# Fitting an antibody to a LysR family regulator

This site on an *Escherichia coli* LysR family transcriptional regulator poses a mixed chemical problem. A binder must cover a tryptophan and an isoleucine, satisfy nearby polar groups and accommodate a charged arginine.

Target sequence: MMKIEPSILPSLAWFALIVRAGSFSIAASEMGITRAALSQNLKSLEERLNTKLIYRTTRNMSLTEEGQRLYEVLVSALGQIDDAL

Starting antibody Fv: VH: DVQLQESGPSLVKPSQTLSLTCSVTGDSVGSRYWSWIRKFPGNRLEYMGYVSNTGDSYYNPSLKSRISITRDTSKNQYYLDLNSVTTEDTATYYCANNAMVYWGQGTLVTVSA VL: DIVLTQSPATLSVTPGNSVSLSCRASQSVEDDLHWYQQKSHESPRLLIKFATTLVSGIPSRFSGSGSGTDFTLSINSVETEDFGMYFCQQSDGETVTFGGGTKLEIK

A model of the two together, with the target as the first chain:
């Protein structure tokens, strides 16, 4: 969208990586950061969007309705960028 | 091959600011998270904090009022500033990536009158 | 903060023998426990990530086990280059913390 601030784009990409990995530990390992840092980044993104994207209630993570909708858009958008490159 | 190297003074007087630079080669500072860790005499390691790939920083709560970690992507460097040091801040300071797979060689900083 | 307690503080071993090093967390860190080796005048070297995963390039005589609060680093048939300090580290909590270390020395 035309109103997206560029500074949020890295956090959106990380959200997509977390969802694809299905695990904070796996995503953190792939990104070369600690699990603590990954969780802090997700919290920051959720605060900026004023919405919850991922529930982390047990060992499994699950997406909120908003999180699932955002992920589907991100996968499509990143795919279009890959095709253009 | 990511390489990190610390630089800065080896001696700092009490109440001054300890300032260190980490120079990174083989990767872009702007693309990753970067950490500072220190090892005290007696082999105790303390994680100090990191700067993120967006330039935001997170600090160990024990240091929060005194620490600043910043970066300069044009120089491919990131920095540690620790204010109001005492002799208890004498340690070997390491830069490392956030996951602590790649470490600098470490630099001993002595705080002494 | 999550406290990591390593034991023993010093472990003397004859090369060729096997050893186990202990790390206990003050609360569960699940599998977010990592092991480092640090020899004199060197930087820490990551050996085991996520409790059990051997890092590429680390000799297979190193292995890790445990989860939750109790973790073990095992070294089968210790070699002379293995002597030095060993640290555990967790990053599950809000702040990364390290154990106090175990010194592995020649008997």
């Amino acid at each position: 969208m035309m109103k997206i601030e560029p500074s949020i784009l890295p956090s959106l990409a990380w959200f997509a990586l977390i969802v694809r990995a299905g695990s904070f530990s796996i995503a953190a390992s792939e990104m070369g950061i600690t699990r603590a840092a990954l969780s802090q980044n997700l919290k920051s993104l959720e605060e900026r969007l004023n919405t919850k994207l991922i529930y982390r209630t047990t060992r499994n993570m699950s997406l909120t309705e908003e999180g699932q909708r955002l992920y589907e858009v991100l996968v499509s958008a990143l795919g279009q960028i890959d095709d253009a490159l | 091959d990511v390489q990190l190297q610390e630089s800065g003074p080896s001696l700092v007087k009490p109440s001054q600011t300890l300032s260190l630079t980490c120079s990174v080669t083989g990767d872009s500072v702007g693309s990753r998270y970067w950490s500072w860790i220190r090892k005290f005499p007696g082999n105790r390691l303390e994680y100090m904090g990191y700067v993120s790939n967006t330039g935001d920083s997170y600090y160990n709560p024990s240091l929060k009022s005194r620490i600043s970690i910043t970066r300069d992507t044009s120089k491919n460097q990131y920095y540690l500033d620790l204010n109001s040091v005492t002799t208890e801040d004498t340690a070997t300071y390491y830069c490392a990536n956030n996951a602590m797979v790649y470490w600098g060689q470490g630099t001993l900083v002595t705080v002494s009158a | 903060d999550i406290v990591l307690t390593q034991s023993p503080a010093t472990l003397s071993v004859t090369p060729g023998n096997s050893v186990s090093l202990s790390c206990r967390a003050s609360q569960s860190v699940e599998d977010d426990l990592h092991w480092y080796q640090q020899k004199s005048h060197e930087s820490p070297r990551l050996l085991i990530k996520f409790a059990t995963t051997l890092v590429s390039g680390i000799p297979s005589r190193f292995s890790g086990s445990g989860s939750g609060t109790d973790f073990t680093l095992s070294i089968n048939s210790v070699e002379t280059e293995d002597f030095g300090m060993y640290f555990c580290q967790q990053s599950d909590g809000e702040t990364v913390t390290f154990g106090g270390g175990t010194k592995l020395e020649i008997k």

H: and L: mark the antibody's heavy and light chains, numbered sequentially along each; unprefixed residues belong to the target. All structures and outcomes here are computed predictions, untested by experiment.

## 1. H:p.Tyr33Met + H:p.Asn53Phe + L:p.Ser91Ala

Should we worry about predicted binding with these substitutions? Yes, it worsens relative to the starting design, our first incumbent (the best design so far).

In the incumbent, H:Tyr33 rests against Trp14, Ile33 and Ala37, and H:Asn53 meets Trp14. L:Ser91 touches Thr34 and shares a backbone hydrogen bond with Ala36. The variant has no reliable placement, so contacts cannot explain the loss.

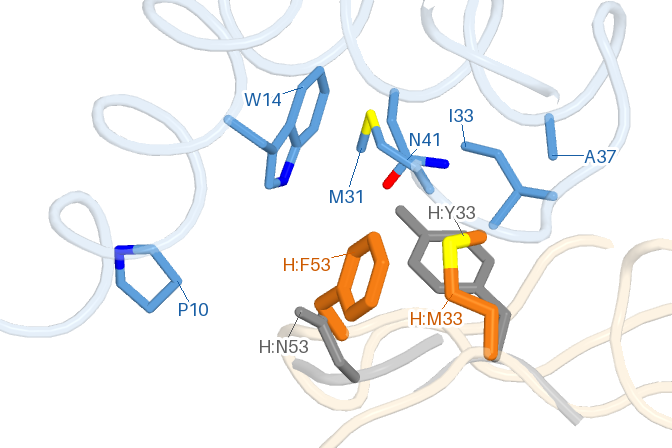
H:p.Tyr33Met + H:p.Asn53Phe near Pro10, Trp14 and Ile33, with old side chains gray, new ones orange and target residues blue. Only one of the repeated predictions is pictured each time, with dashes for its possible hydrogen bonds; some don't hold up in repeat predictions, and the text doesn't count them.

## 2. H:p.Tyr33Leu + H:p.Asn98Ser + L:p.Glu30Ile

Is this design predicted to hold the target as well as before? No, it is expected to hold less well.

H:Asn98, in CDR-H3, lies against Ile33 and hydrogen-bonds to Thr34's backbone and side chain, which serine may be too short to reach. Isoleucine cannot reproduce L:Glu30's salt bridge to Arg35, and leucine removes the ring beside Trp14. The new pose is uncertain, and any of these could matter.

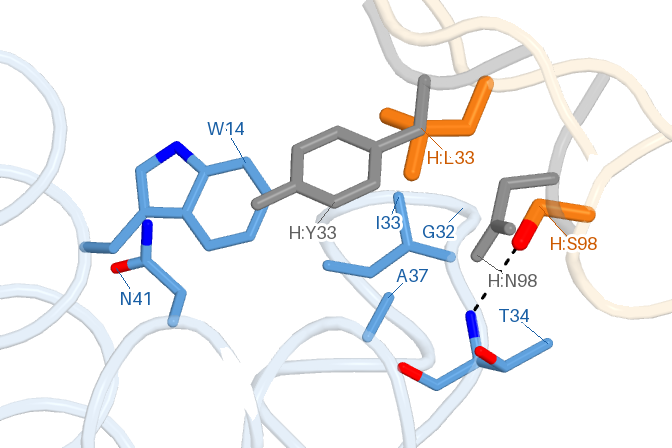
H:p.Tyr33Leu + H:p.Asn98Ser near Trp14, Ile33 and Thr34.

## 3. H:p.Asn53Asp + H:p.Tyr58Ser + H:p.Asn98Asp

What affinity change is expected here? A predicted decrease.

Aspartate resembles asparagine in shape, but its charged side chain cannot donate hydrogen bonds. That may suit neither Trp14 nor the Ile33–Thr34 loop. Serine also removes H:Tyr58's ring from Gln40. No dependable pose emerges to distinguish these possibilities.

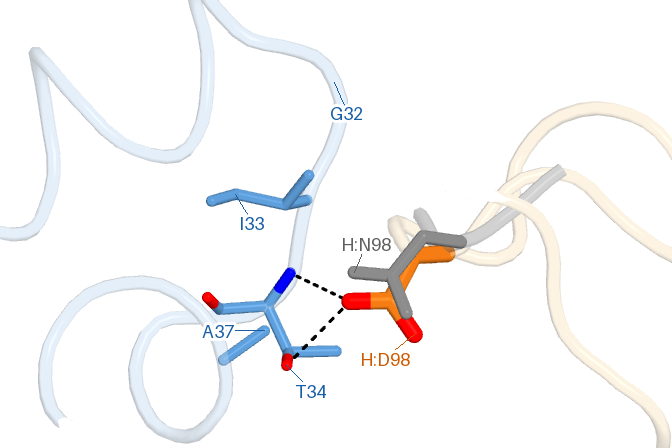
H:p.Asn98Asp beside Gly32, Ile33 and Thr34.

## 4. H:p.Tyr50Val + L:p.Phe50Asn

True or false: this pair changes modelled binding very little? False; it deteriorates.

H:Tyr50 covers Ala37 and hydrogen-bonds to Gln40, while L:Phe50 lies over Ser25 and Ser29. The smaller replacements probably leave these surfaces less covered, and valine has no hydroxyl to offer, although the variant's placement is unclear.

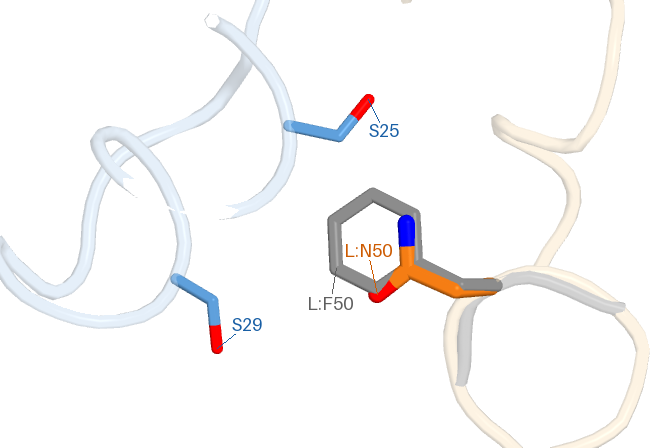
L:p.Phe50Asn near Ser25 and Ser29, overlaid on the incumbent's pose.

## 5. H:p.Tyr50Gly + L:p.Asp31Tyr

What is the verdict on this pair? Detrimental, by prediction.

Glycine removes the side chain facing Ala37 and Gln40, and tyrosine gives up the charge behind L:Asp31's salt bridge to Arg35. Either could account for the poorly defined complex. The starting design remains the incumbent.

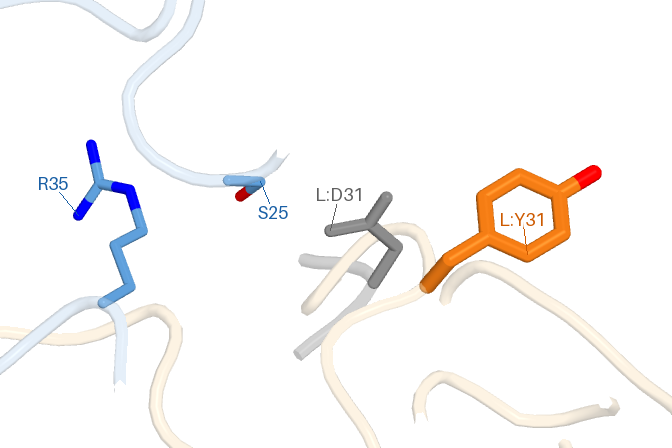
L:p.Asp31Tyr near Ser25 and Arg35.

## 6. H:p.Tyr33Met + H:p.Asn53Phe

Might these substitutions wreck predicted binding? No, they should greatly enhance it, and this design becomes the incumbent.

In CDR-H1, H:Met33 keeps Trp14 and Ile33 while exchanging Ala37 for Asn41. In CDR-H2, H:Phe53 extends beyond Trp14 to Pro10 and Ser11. Asn41 also gains hydrogen bonds from H:Tyr50 and H:Ser52 and contact with H:Tyr58, while L:Phe50 loses Ser29.

Flexible methionine and a broad nonpolar ring plausibly fit around Trp14 better, letting their neighbours reach Asn41. Design 1 differs only by L:p.Ser91Ala, which is therefore unfavorable in that setting.

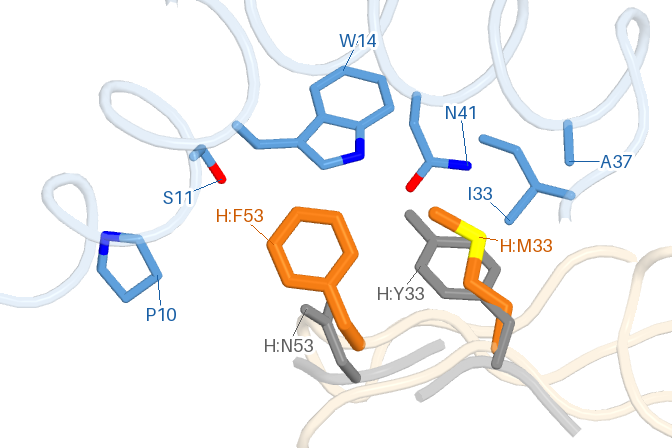
H:p.Tyr33Met + H:p.Asn53Phe near Pro10, Ser11, Trp14 and Asn41.

## 7. H:p.Ser31Glu + L:p.Ser91Ala + L:p.Gly93Asn

Does the modelled antibody still hold on as well? Yes, it is predicted to hold even better, and all three substitutions carry forward.

L:Ala91 preserves the Thr34 contact and the Ala36 backbone bond, which needs no hydroxyl. L:Asn93 brushes Arg35, Ala36 and Ser39, where glycine only grazes Ala36. H:Glu31, like the serine it replaces, makes no lasting contact, and L:Phe50 regains Ser29.

These small shifts do not clearly explain the gain. Given design 1, the alanine's cost may depend on its neighbours or be offset by them.

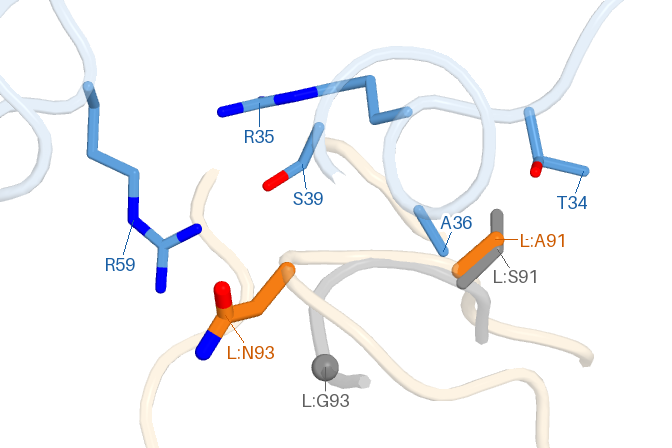
L:p.Ser91Ala + L:p.Gly93Asn near Thr34, Arg35, Ala36 and Ser39.

## 8. L:p.Ala91Glu + L:p.Val96Tyr

How is affinity expected to change? The prediction is a large decrease.

L:Ala91 sits close against Thr34 and Ala36, where glutamate could introduce crowding and an unpaired charge. L:Val96 has no persistent target contact, but a bulky tyrosine might reshape CDR-L3. Without a trustworthy pose, both remain conjectures.

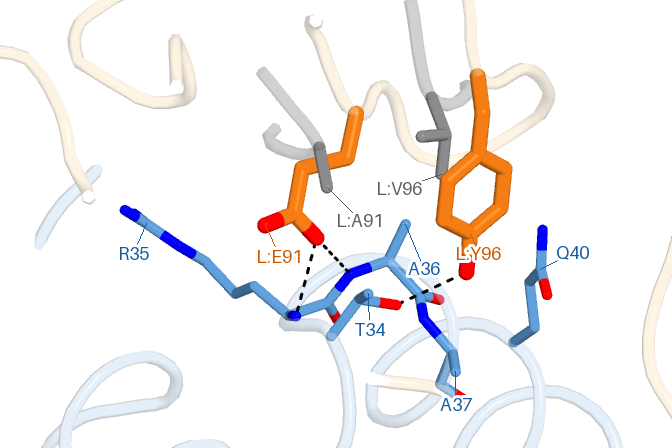
L:p.Ala91Glu + L:p.Val96Tyr near Thr34, Ala36 and Gln40.

## 9. L:p.Val55Leu + L:p.Asp92Leu + L:p.Thr95Ile

True or false: predicted binding stays much like the incumbent's? False; it improves, and this design takes over.

L:Leu92 leans against Arg35 in place of aspartate's salt bridge. Arginine has a hydrocarbon stem as well as a charged tip, so leucine may suit it while L:Glu30 supplies the countercharge.

Elsewhere, L:Glu30 loses a salt bridge it has with Arg59 in the previous incumbent. L:Ile95 gives up threonine's faint touch on Ala36, and L:Leu55, like valine, has no regular target partner. Indirect effects are possible, so the credit belongs to the set.

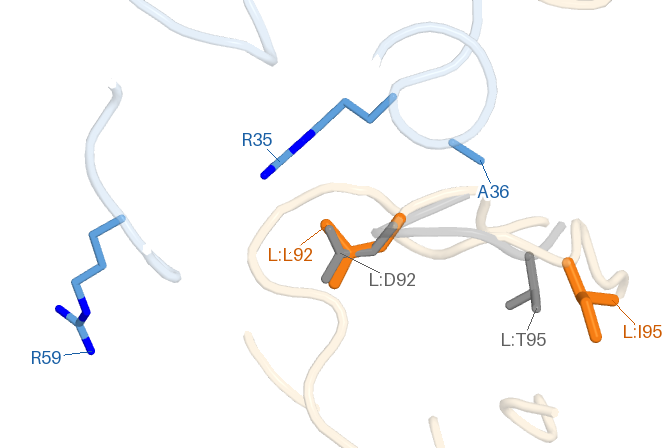
L:p.Asp92Leu + L:p.Thr95Ile near Arg35, Ala36 and Arg59.

## 10. L:p.Asp32Asn + L:p.Leu92Trp

The verdict on these two? Strongly detrimental to computed binding.

L:Asp32 only grazes Arg35 in the incumbent, but its charge may still help at a distance. Tryptophan may be too large for leucine's place beside that arginine. The resulting geometry is too uncertain to tell.

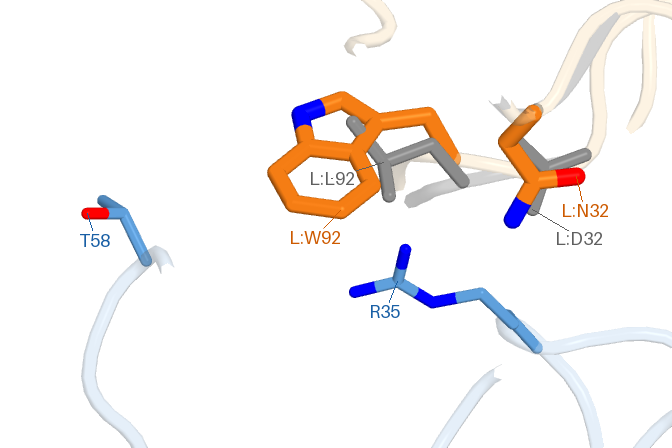
L:p.Asp32Asn + L:p.Leu92Trp near Arg35 and Thr58, overlaid on the incumbent's pose.

## 11. H:p.Asn98Tyr + L:p.Asp31Asn + L:p.Leu92Tyr

Is there reason to worry about this combination? Yes, binding is predicted to worsen sharply.

Tyrosine is unlikely to reproduce H:Asn98's compact hydrogen bonding to Thr34. Another ring replaces leucine against Arg35, and L:Asp31, now only skimming Ser25 and Arg35, loses its charge. Crowding is plausible, though no clear binding arrangement emerges.

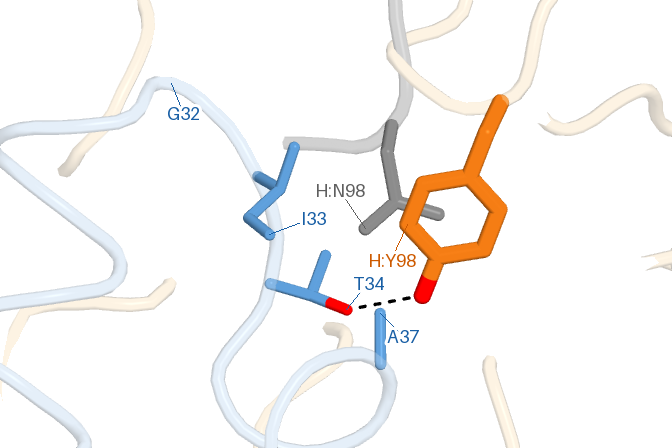
H:p.Asn98Tyr beside Gly32, Ile33 and Thr34.

## 12. H:p.Tyr58Leu + L:p.Asp31Tyr + L:p.Glu94Asn

Is this variant expected to keep its grip? No, its predicted hold is far weaker.

Leucine may not match the flat surface H:Tyr58 presents to Gln40 and Asn41. The other substitutions remove peripheral charges: L:Asp31 near Arg35, and L:Glu94, which lightly touches Ala36 and Gln40. The variant cannot be placed reliably, leaving the cause open.

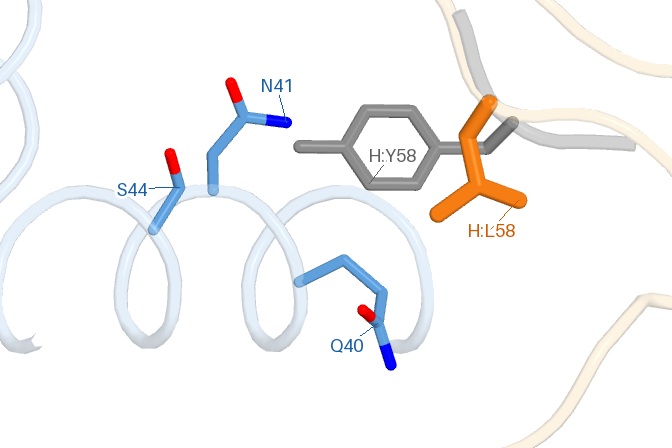
H:p.Tyr58Leu near Gln40, Asn41 and Ser44.

## 13. H:p.Phe53Asn + H:p.Asn98Asp + L:p.Glu30Asp

What happens to expected affinity? It falls steeply.

Reverting H:Phe53 removes the ring spanning Pro10, Ser11 and Trp14. H:Asp98 again lacks the amide donor beside Thr34, and L:Asp30 keeps its charge but has less reach toward Arg35. Each is a plausible liability, with no settled pose to confirm it.

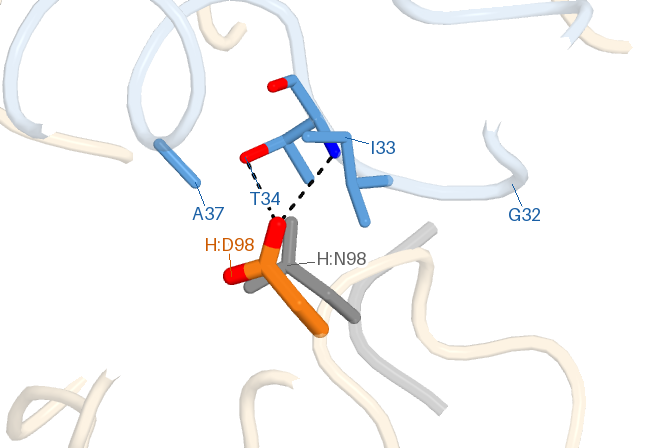
H:p.Asn98Asp near Ile33, Thr34 and Ala37.

## 14. H:p.Tyr50Asn + H:p.Asn98Ser

True or false: these substitutions make little difference to computed binding? False; it deteriorates greatly.

Both replacements can form hydrogen bonds, but both are shorter. They may fail to span the gaps from H:Tyr50 to Gln40 and Asn41, and from H:Asn98 to Thr34. This inference rests on the incumbent, since the variant's contacts are unresolved.

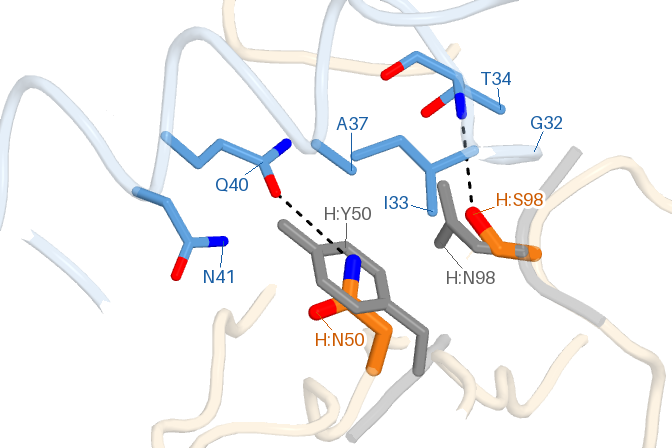
H:p.Tyr50Asn + H:p.Asn98Ser near Thr34, Gln40 and Asn41.

## 15. H:p.Met33Tyr + L:p.Ala91Ser + L:p.Leu92Tyr

What verdict does this design receive? Highly detrimental in the prediction, with no secure pose.

Restoring H:Tyr33 may disturb methionine's fit among Trp14, Ile33 and Asn41, while L:Tyr92 may crowd Arg35. L:Ser91 is compatible with the gain in design 6, making it a less obvious suspect.

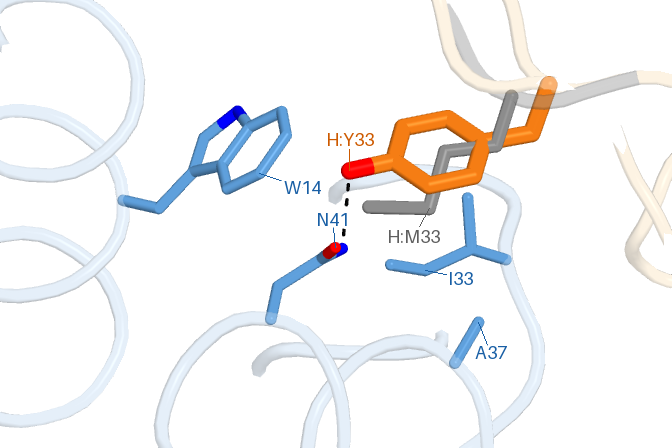
H:p.Met33Tyr near Trp14, Ile33, Ala37 and Asn41.

## 16. H:p.Phe53Gln + H:p.Tyr58Val

Should we fear for modelled binding with this pair? Yes, it becomes much worse.

H:Gln53 still meets Trp14 but loses phenylalanine's contacts with Pro10 and Ser11. H:Val58 scarcely reaches Gln40, whereas tyrosine covers both Gln40 and Asn41. H:Ser52's hydrogen bond to Asn41 also disappears. The rings appear to provide coverage and help position the rest of CDR-H2.

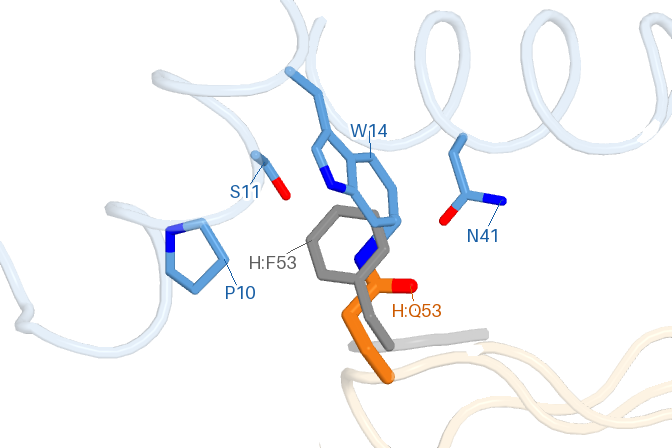
H:p.Phe53Gln near Pro10, Ser11, Trp14 and Asn41.

## 17. H:p.Tyr58Lys + L:p.Asp32Met + L:p.Leu92Asp

Is this design predicted to hold on as firmly as the incumbent? No, its computed hold is much poorer.

Lysine replaces the ring against Gln40 and Asn41 with a flexible, charged chain. Near Arg35, an acid returns in place of L:Leu92 while L:Asp32 becomes nonpolar. The pose is indeterminate, so whether the earlier salt bridge returns is unknown.

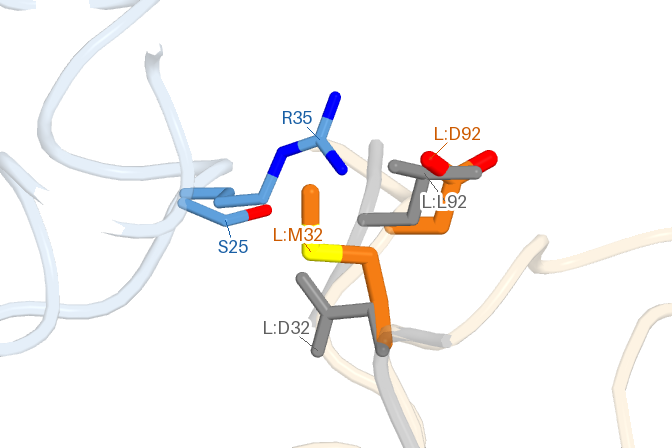
L:p.Asp32Met + L:p.Leu92Asp near Ser25 and Arg35, overlaid on the incumbent's pose.

## What the predictions favor

Design 9 is the overall best, combining the substitutions from designs 6, 7 and 9. It is predicted to bind far better than the start, with a confidently modelled interface.

Final sequence: VH: DVQLQESGPSLVKPSQTLSLTCSVTGDSVGERMWSWIRKFPGNRLEYMGYVSFTGDSYYNPSLKSRISITRDTSKNQYYLDLNSVTTEDTATYYCANNAMVYWGQGTLVTVSA VL: DIVLTQSPATLSVTPGNSVSLSCRASQSVEDDLHWYQQKSHESPRLLIKFATTLLSGIPSRFSGSGSGTDFTLSINSVETEDFGMYFCQQALNEIVTFGGGTKLEIK

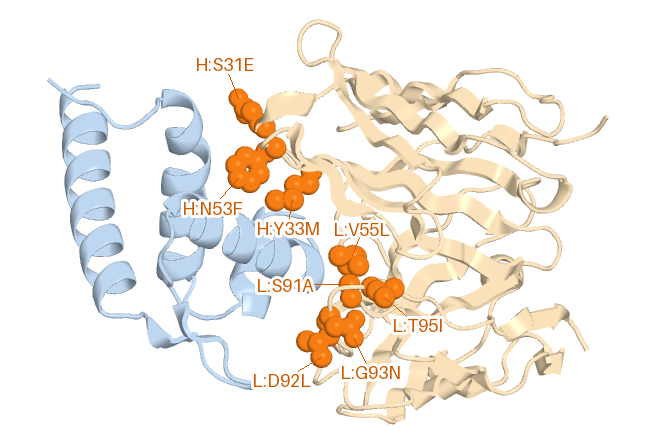
The final complex, with the target pale blue, the binder pale orange and side chains that differ from the start as orange spheres.

Around Trp14, the predictions favor flexible, nonpolar H:Met33 paired with aromatic H:Phe53. Along Gln40 and Asn41, they favor the hydroxyls of H:Tyr50 and H:Ser52 and the ring of H:Tyr58. The Gly32–Ala36 stretch appears to suit compact partners: the neutral amide of H:Asn98, and H:Ala99 and L:Ala91 bonding through their backbones.

At Arg35, the favored arrangement combines L:Glu30's negative charge with nonpolar contact from L:Leu92 and L:Phe50. That phenylalanine also covers Ser25 and Ser29, and framework L:Lys49 hydrogen-bonds to Ser29.

Because every design changes several residues, advice about single positions is tentative. The predictions argue against shrinking the final interface's aromatic residues, replacing H:Asn98, stripping acids from CDR-L1, putting a long charged side chain in place of L:Ala91, or exchanging L:Leu92 for a bulky ring.